Researcher: The target is a DUF86 domain-containing protein from a Chloroflexota bacterium: MTRKRVYTDYLQDIAHYAEKAEQFVAGLDFEHFAANEEKTLAVTHALQIIGEAASHLPASLKQRYPDVSWVDIVGMRNLIVHGYYLVDLEVVWKTVQIDLPPLREVVAKMQRDLEQSDTDA

The starting design is a 92-residue minibinder: EEEEEEEEEYEEEMFRILVDILEEFKEEEEEGEGYDFPGLIEELEELRDNGEFSEDTAEEALEKYLDDPELVNYILALAYQKRFREKYERAR

Computed backbone of the complex, before any changes:
């Protein structure tokens, strides 16, 4: 499997789970989100997958897209892994509301850029 | 160079957050609990001063000085969460 193909899979995971996390909170306010354990667990799981996939992307690739704080995206996974029961649901909520929409836009651009590189070869 | 400055800022923020948390544990530790928080803080300061501080070296230091995996995980989780709380306070 080529390096581009491996990175495409990670980008697909980020895009997919970012979209899912936003769907899980759609139409809710924070209070209703926080009161729904099924939703909070699903969103937390999605953020963990997003962060793990981002950790597999090379620093040189991530540096080309500085509009996303890649250290914070990966750091959310690290928070969850070390103490998911300690995770502040307001932090989770704000990550979904503030950080996921621009991440999705950047990932879509990264996916297009990698496809153009393949077709140029 | 800008890339190195951003990573150094991240590690500097994590260092300060982690030390702040450890100082709170040191102040709240009652006599007889036996954790060497002062020694751990000095180790982290040496790592930072030598340019060796990272999330990995910090975790190794915590494991060495605390010898308590659950406490290490708890302290690390507090550090990561405090960084996110500070981030979102600035973002409003």
């Amino acid at each position: 499997m080529t390096r581009k193909r491996v990175y495409t899979d990670y980008l697909q995971d980020i895009a997919h789970y970012a979209e899912k996390a936003e769907q899980f909170v759609a139409g809710l306010d924070f209070e209703h989100f926080a009161a729904n354990e099924e939703k909070t667990l699903a969103v937390t799981h999605a953020l963990q997958i997003i962060g793990e996939a981002a950790s597999h992307l090379p620093a040189s690739l991530k540096q080309r897209y500085p509009d996303v704080s890649w250290v914070d995206i990966v750091g959310m996974r690290n928070l969850i892994v070390h103490g998911y029961y300690l995770v502040d649901l307001e932090v989770v909520w704000k990550t979904v509301q503030i950080d996921l929409p621009p991440l999705r836009e950047v990932v879509a651009k990264m996916q297009r850029d990698l496809e153009q590189s393949d077709t140029d070869a | 160079e800008e890339e190195e400055e951003e990573e150094e800022e991240y590690e500097e923020e994590m260092f300060r957050i982690l030390v702040d948390i450890l100082e709170e544990f040191k102040e709240e530790e009652e006599e007889g609990e036996g954790y060497d928080f002062p020694g751990l803080i000095e180790e982290l300061e040496e790592l930072r001063d030598n340019g060796e501080f990272s999330e990995d070296t910090a975790e190794e230091a915590l494991e060495k000085y605390l010898d308590d995996p659950e406490l290490v995980n708890y302290i690390l989780a507090l550090a990561y969460q405090k960084r996110f709380r500070e981030k979102y306070e600035r973002a409003r």

How does it sit?

Modeller: Mainly through its fourth helix. Binder Asn73, Leu76, Ala77 and Tyr80 gather around target His82, while Gln81 hydrogen-bonds to the backbone of target Leu86 and Asp88. Binder Phe84 lies against target Asp72, Gly75, Met76 and Val91, and Tyr88 against target Lys94, Thr95, Ile98 and Asp99. Binder Arg83, Arg85 and Lys87 form salt bridges with target aspartates. All structures and binding outcomes here are computed, with no experiment behind them.

Researcher: With that design as the reference, characterise the outcome of E3Y+F84L.

Modeller: Predicted binding is about unchanged, so the reference stays. Binder Tyr3 touches target Gln63, as the glutamate does. Leu84 loses target Gly75 but keeps Asp72, Met76 and Val91, suggesting that a smaller hydrophobic group can serve here.

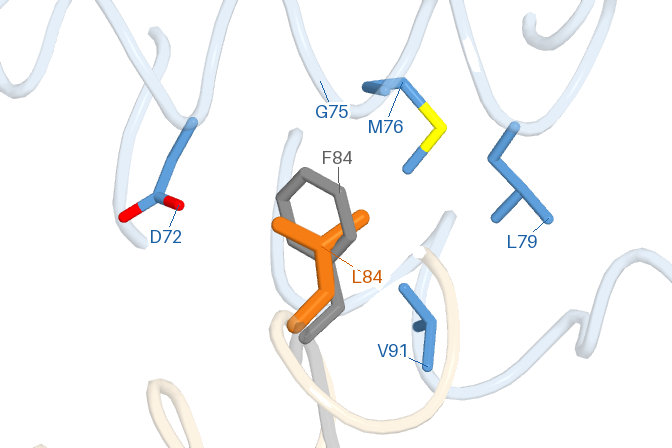
F84L near target Asp72, Met76 and Val91, with the old side chain gray, the new one orange and target residues blue. These views use one predicted model apiece and draw its polar contacts as dashes; the description keeps to bonds found in a majority of the models.

Researcher: True or false: L76N+Y80M+Q81E costs the binder some binding.

Modeller: True, a large predicted loss, with no reliable pose. In the reference, binder Leu76 and Tyr80 cover target His82, and Gln81 bonds to the target backbone. Glutamate cannot donate hydrogen bonds like glutamine and may repel target Asp88, though any of the changes could be responsible.

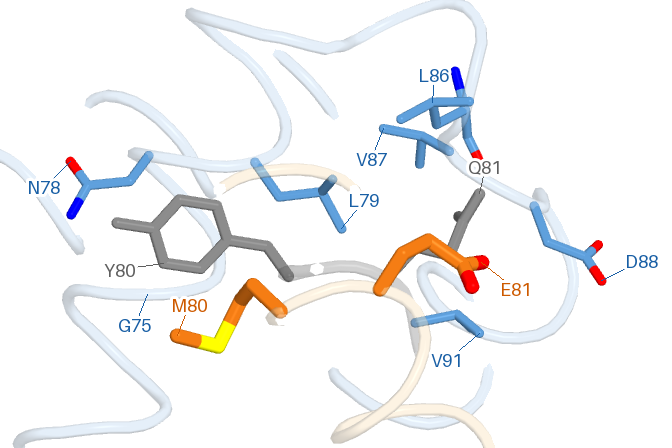
Q81E and Y80M near target Asn78, Leu79 and Asp88.

Researcher: Is N73D+L76W+Y88R an upgrade or a downgrade?

Modeller: A predicted downgrade. Binder Asp73 and Trp76 still engage target His82. Arg88 forms a salt bridge with target Asp99 but gives up the tyrosine's packing on Thr95 and Ile98, and binder Lys87 loses its own bridge to that aspartate. The new charge pair may simply displace an old one.

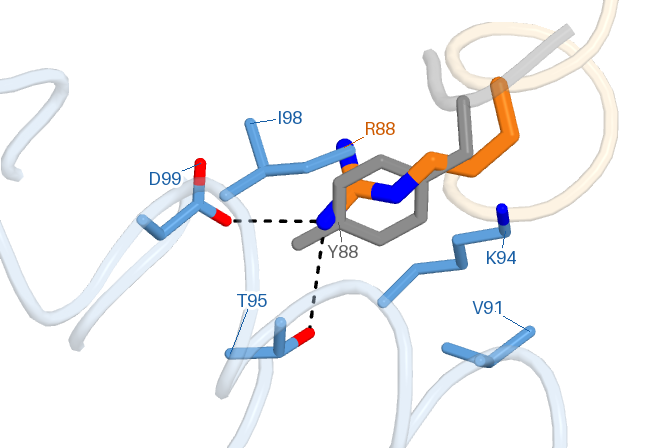
Y88R near target Lys94, Thr95 and Asp99.

Researcher: Tell me what Y10E+E55L+Y88H does to affinity.

Modeller: It lowers predicted affinity. Binder Glu10 trades packing on target Val71 for a hydrogen bond to Ser69, and Leu55 cannot make the glutamate's bond to target Asn78. His88 retains much of the tyrosine's packing but drops the bond to target Thr95. Several small losses may add up.

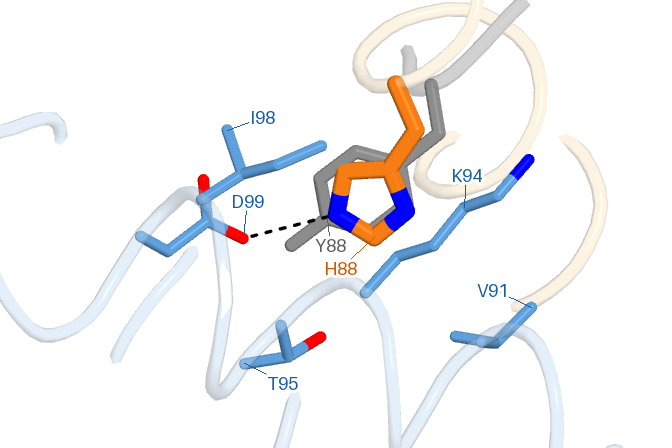
Y88H near target Thr95, Ile98 and Asp99.

Researcher: What would you expect from Y10A+Q81A+F84L?

Modeller: Expect much weaker binding, with no dependable placement. Alanine is too short to replace binder Tyr10 against target Val71 or to make Gln81's backbone bonds. Since F84L is tolerated in the first round, the alanines are the likelier cause.

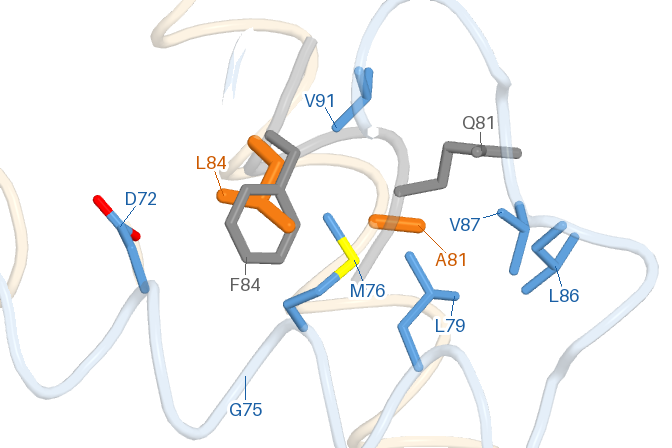
F84L and Q81A near target Met76, Leu79 and Val87.

Researcher: How would you characterise N73S+Q81V+F84L?

Modeller: Predicted binding is severely impaired, and the pose is uncertain. Serine shortens the binder side chain that bonds to target His82. Valine has no amide to reach the target backbone and suits a helix poorly. Suspicion again falls on losing binder Gln81, without isolating it.

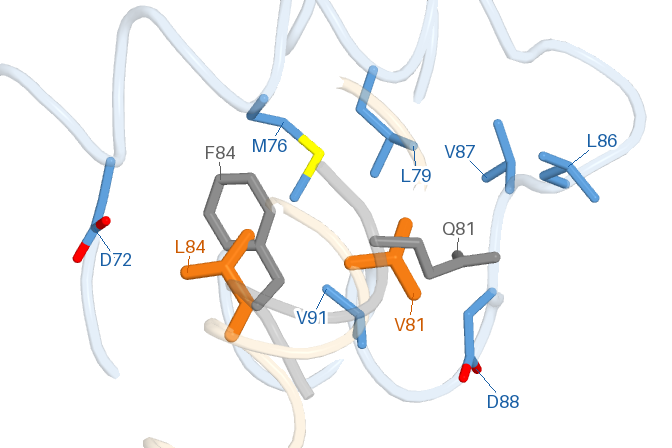
F84L and Q81V near target Leu79, Leu86 and Asp88.

Researcher: True or false: E55W+F84Y weakens binding.

Modeller: True, in the prediction. Binder Trp55 makes no stable contact, giving up the glutamate's bond to target Asn78. Tyr84 adds hydrogen bonds to the backbone of target Asp72 and Met76, but binder Tyr80 leaves target His82 and bonds to Asn78. Fitting the extra hydroxyl may disturb the neighbouring packing.

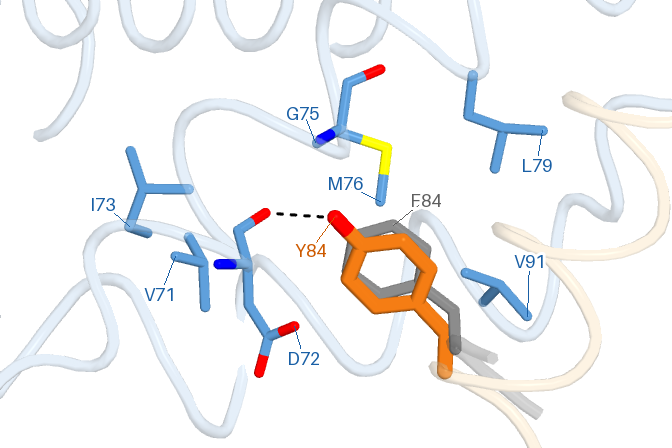
F84Y near target Asp72, Gly75 and Met76.

Researcher: Upgrade or downgrade for E3D+L76K+F84P?

Modeller: A steep predicted downgrade, without a trustworthy pose. Proline removes binder Phe84's ring and probably distorts the main binding helix. Lys76 also puts a charge where leucine meets target His82, while Asp3 shortens the side chain beside target Gln63.

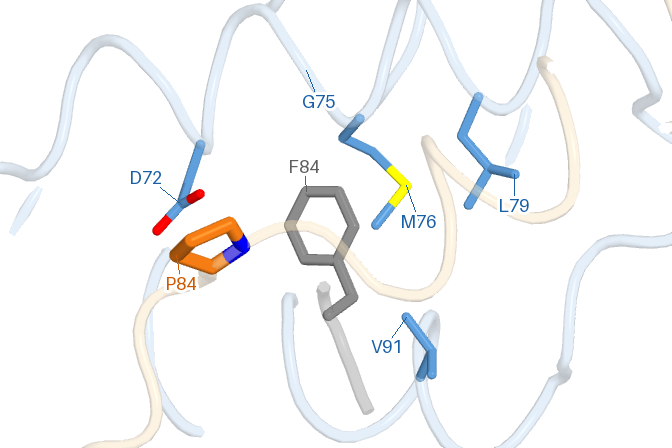
F84P, laid onto the earlier design's pose, near target Gly75, Met76 and Val91.

Researcher: What does F84Y+R85N+K87F do to affinity?

Modeller: It sharply lowers predicted affinity, and no convincing pose emerges. In the reference, binder Arg85 pairs with target Asp88, and Lys87 with target Asp72 and Asp99. Removing both positive charges from this acidic surface plausibly explains why the result is worse than in the earlier F84Y round.

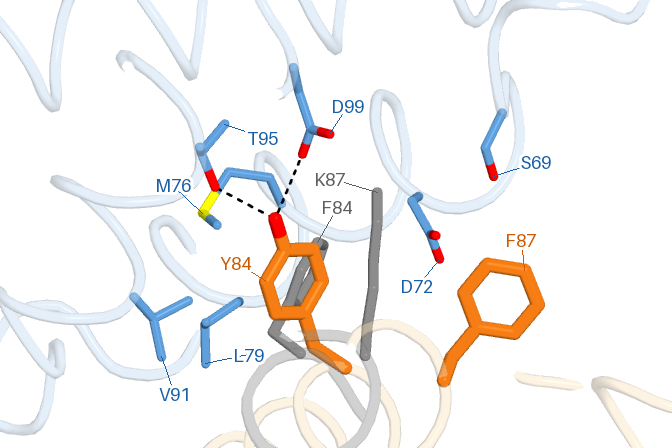
F84Y and K87F near target Asp72, Met76 and Asp99.

Researcher: What should I expect with Y10D+Y74F+Y88Q?

Modeller: Expect far weaker binding, with the placement unresolved. The binder loses the rings that rest on target Val71 and around Ile98, which small or flexible polar groups probably cannot replace. Y74F, beside target Leu86, removes only a hydroxyl and seems the mildest change.

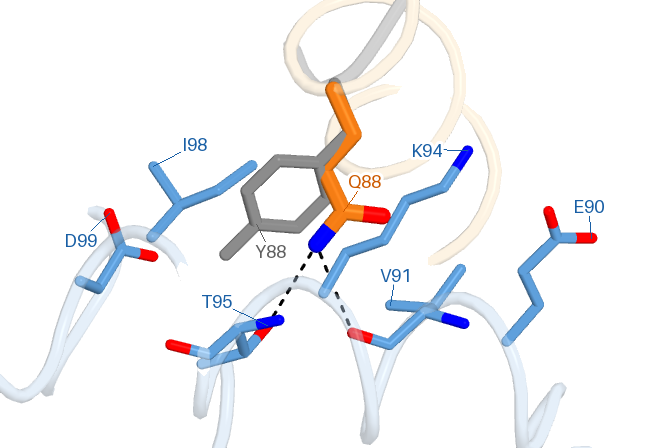
Y88Q near target Lys94, Thr95 and Ile98.

Researcher: Characterise the outcome of E3Y+D68N+Y74K.

Modeller: Predicted binding improves, and this becomes the reference. Binder Tyr3 still touches target Gln63, Lys74 takes over the packing on target Leu86, and loop residue Asn68 has no lasting contact. The contacts don't explain the gain, though making a very acidic binder less negative may help near the target's aspartates.

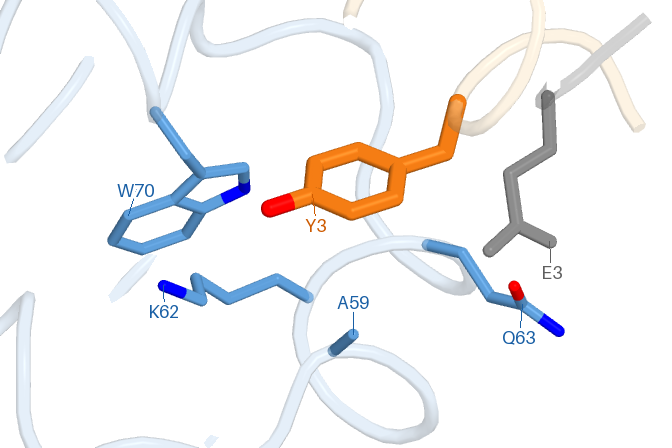
E3Y near target Lys62, Gln63 and Trp70.

Researcher: True or false: E59Q+Q81I+R83Y costs binding against this reference.

Modeller: True, the predicted loss is large. Binder Ile81 still packs on target Leu79 and Asp88 but makes no backbone bonds. Tyr83 replaces a salt bridge to target Asp72 with a hydrogen bond and packing, and position 59 only grazes target His82 either way. Hydrophobic contact seems a poor substitute for those polar anchors.

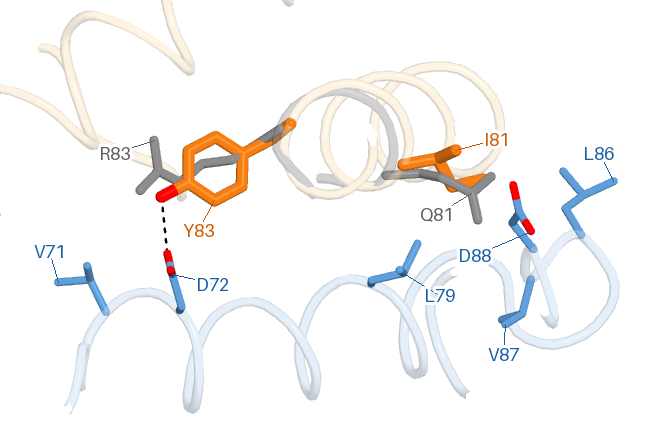
Q81I and R83Y near target Asp72, Leu79 and Asp88.

Researcher: Is E6S+Y10F+F84L an upgrade or a downgrade?

Modeller: Neither; it is predicted to be a sideways move, and the reference stands. Binder Ser6 gives up the glutamate's contact with target Val71, while Phe10 keeps a ring there. Leu84 again preserves the phenylalanine's partners except target Gly75.

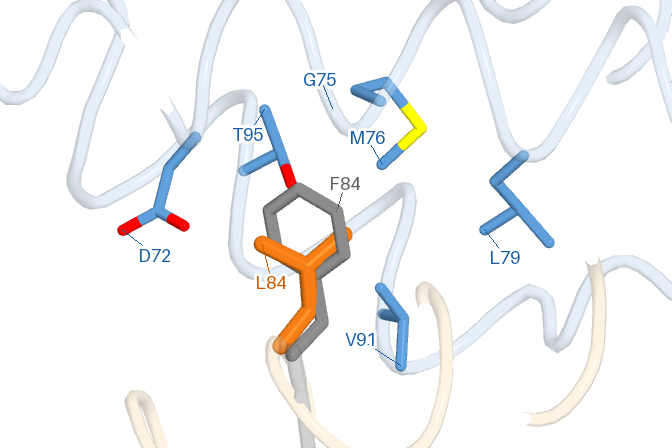
F84L near target Gly75, Met76 and Val91.

Researcher: Tell me what Y80F+F84L+Y88P does to affinity.

Modeller: Predicted affinity falls a long way. Binder Phe80 keeps the tyrosine's packing, and Leu84 behaves as before. Pro88, however, loses the whole patch around target Thr95, Ile98 and Asp99, making it the likeliest cause. Binder Arg90 picks up target Lys94 and Thr95, apparently without compensating.

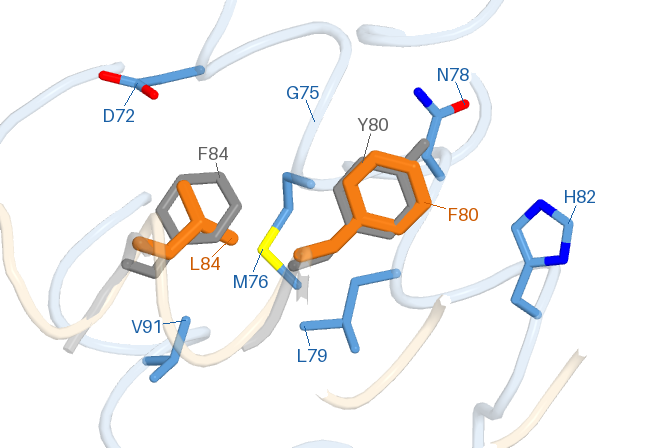
F84L and Y80F near target Met76, Leu79 and His82.

Researcher: What would you expect from E6S+N73S?

Modeller: Expect stronger binding; this is now the reference. Binder Ser6 lets go of target Val71, and Ser73 stays against target His82 without the asparagine's hydrogen bond. Those contacts offer no clear reason for the gain, but suggest that the bond is dispensable.

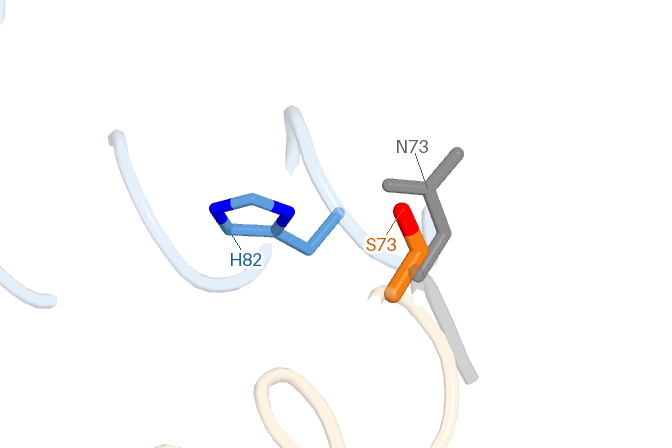
N73S beside target His82.

Researcher: How would you characterise Y10F+G34N+E89A?

Modeller: Predicted binding is impaired. Binder Phe10 still rests on target Val71, and positions 34 and 89 have no stable target contact before or after. The interface leaves this unexplained; replacing a loop glycine might strain the binder's own fold.

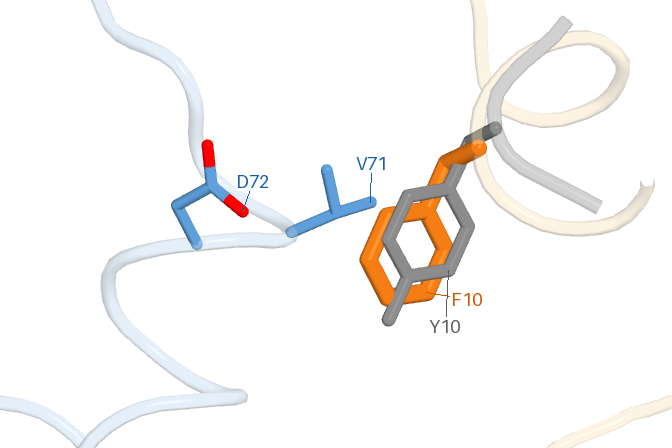
Y10F near target Val71 and Asp72.

Researcher: True or false: R85N+Y88Q gives up some binding.

Modeller: True, a great deal by prediction, and no credible pose remains. Asparagine cannot make binder Arg85's salt bridge to target Asp88, and glutamine lacks Tyr88's broad ring against target Lys94 and Ile98. Their separate costs are unknown.

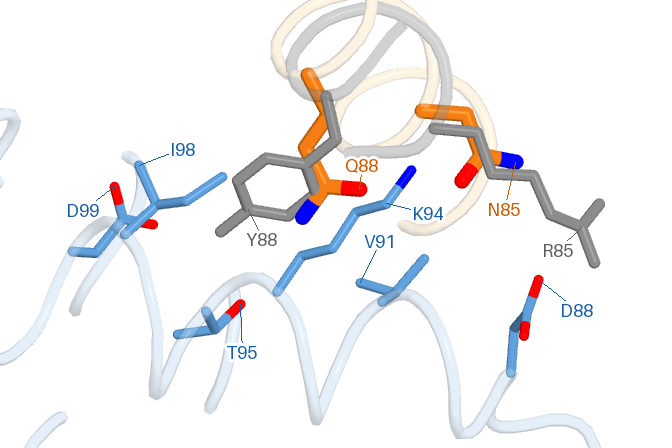
Y88Q and R85N near target Asp88, Thr95 and Asp99.

Researcher: Which design comes out best, and what does this target want?

Modeller: The best carries E3Y+E6S+D68N+N73S+Y74K, with a confidently modelled interface and far better predicted binding than the start: EEYEESEEEYEEEMFRILVDILEEFKEEEEEGEGYDFPGLIEELEELRDNGEFSEDTAEEALEKYLDNPELVSKILALAYQKRFREKYERAR

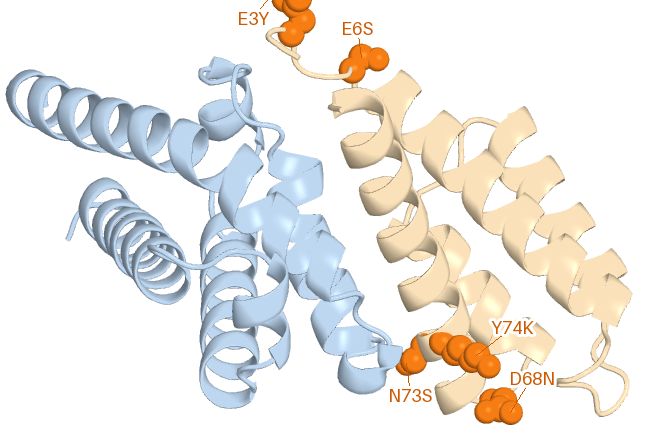
The final complex, with the target pale blue, the binder pale orange and side chains that differ from the start as orange spheres.

Modeller: The predictions favor an intact fourth helix, with adjustments around its core contacts. On the binder, they favor glutamine at 81 to bond with the target backbone and tyrosine at 88 to combine packing with hydrogen bonds to target Thr95 and Asp99. Every variant replacing either fares worse, although always alongside other changes.

They also favor positive side chains at binder positions 83, 85 and 87, facing target Asp72, Asp88 and Asp99. Position 84 suits a hydrophobic group, phenylalanine or leucine, against target Met76 and Val91. The best design keeps rings at 10 and 80 and leucine at 76, with a small serine at 73 and lysine at 74. The predictions argue against proline in the binding helix and against trading its polar anchors for hydrophobic bulk.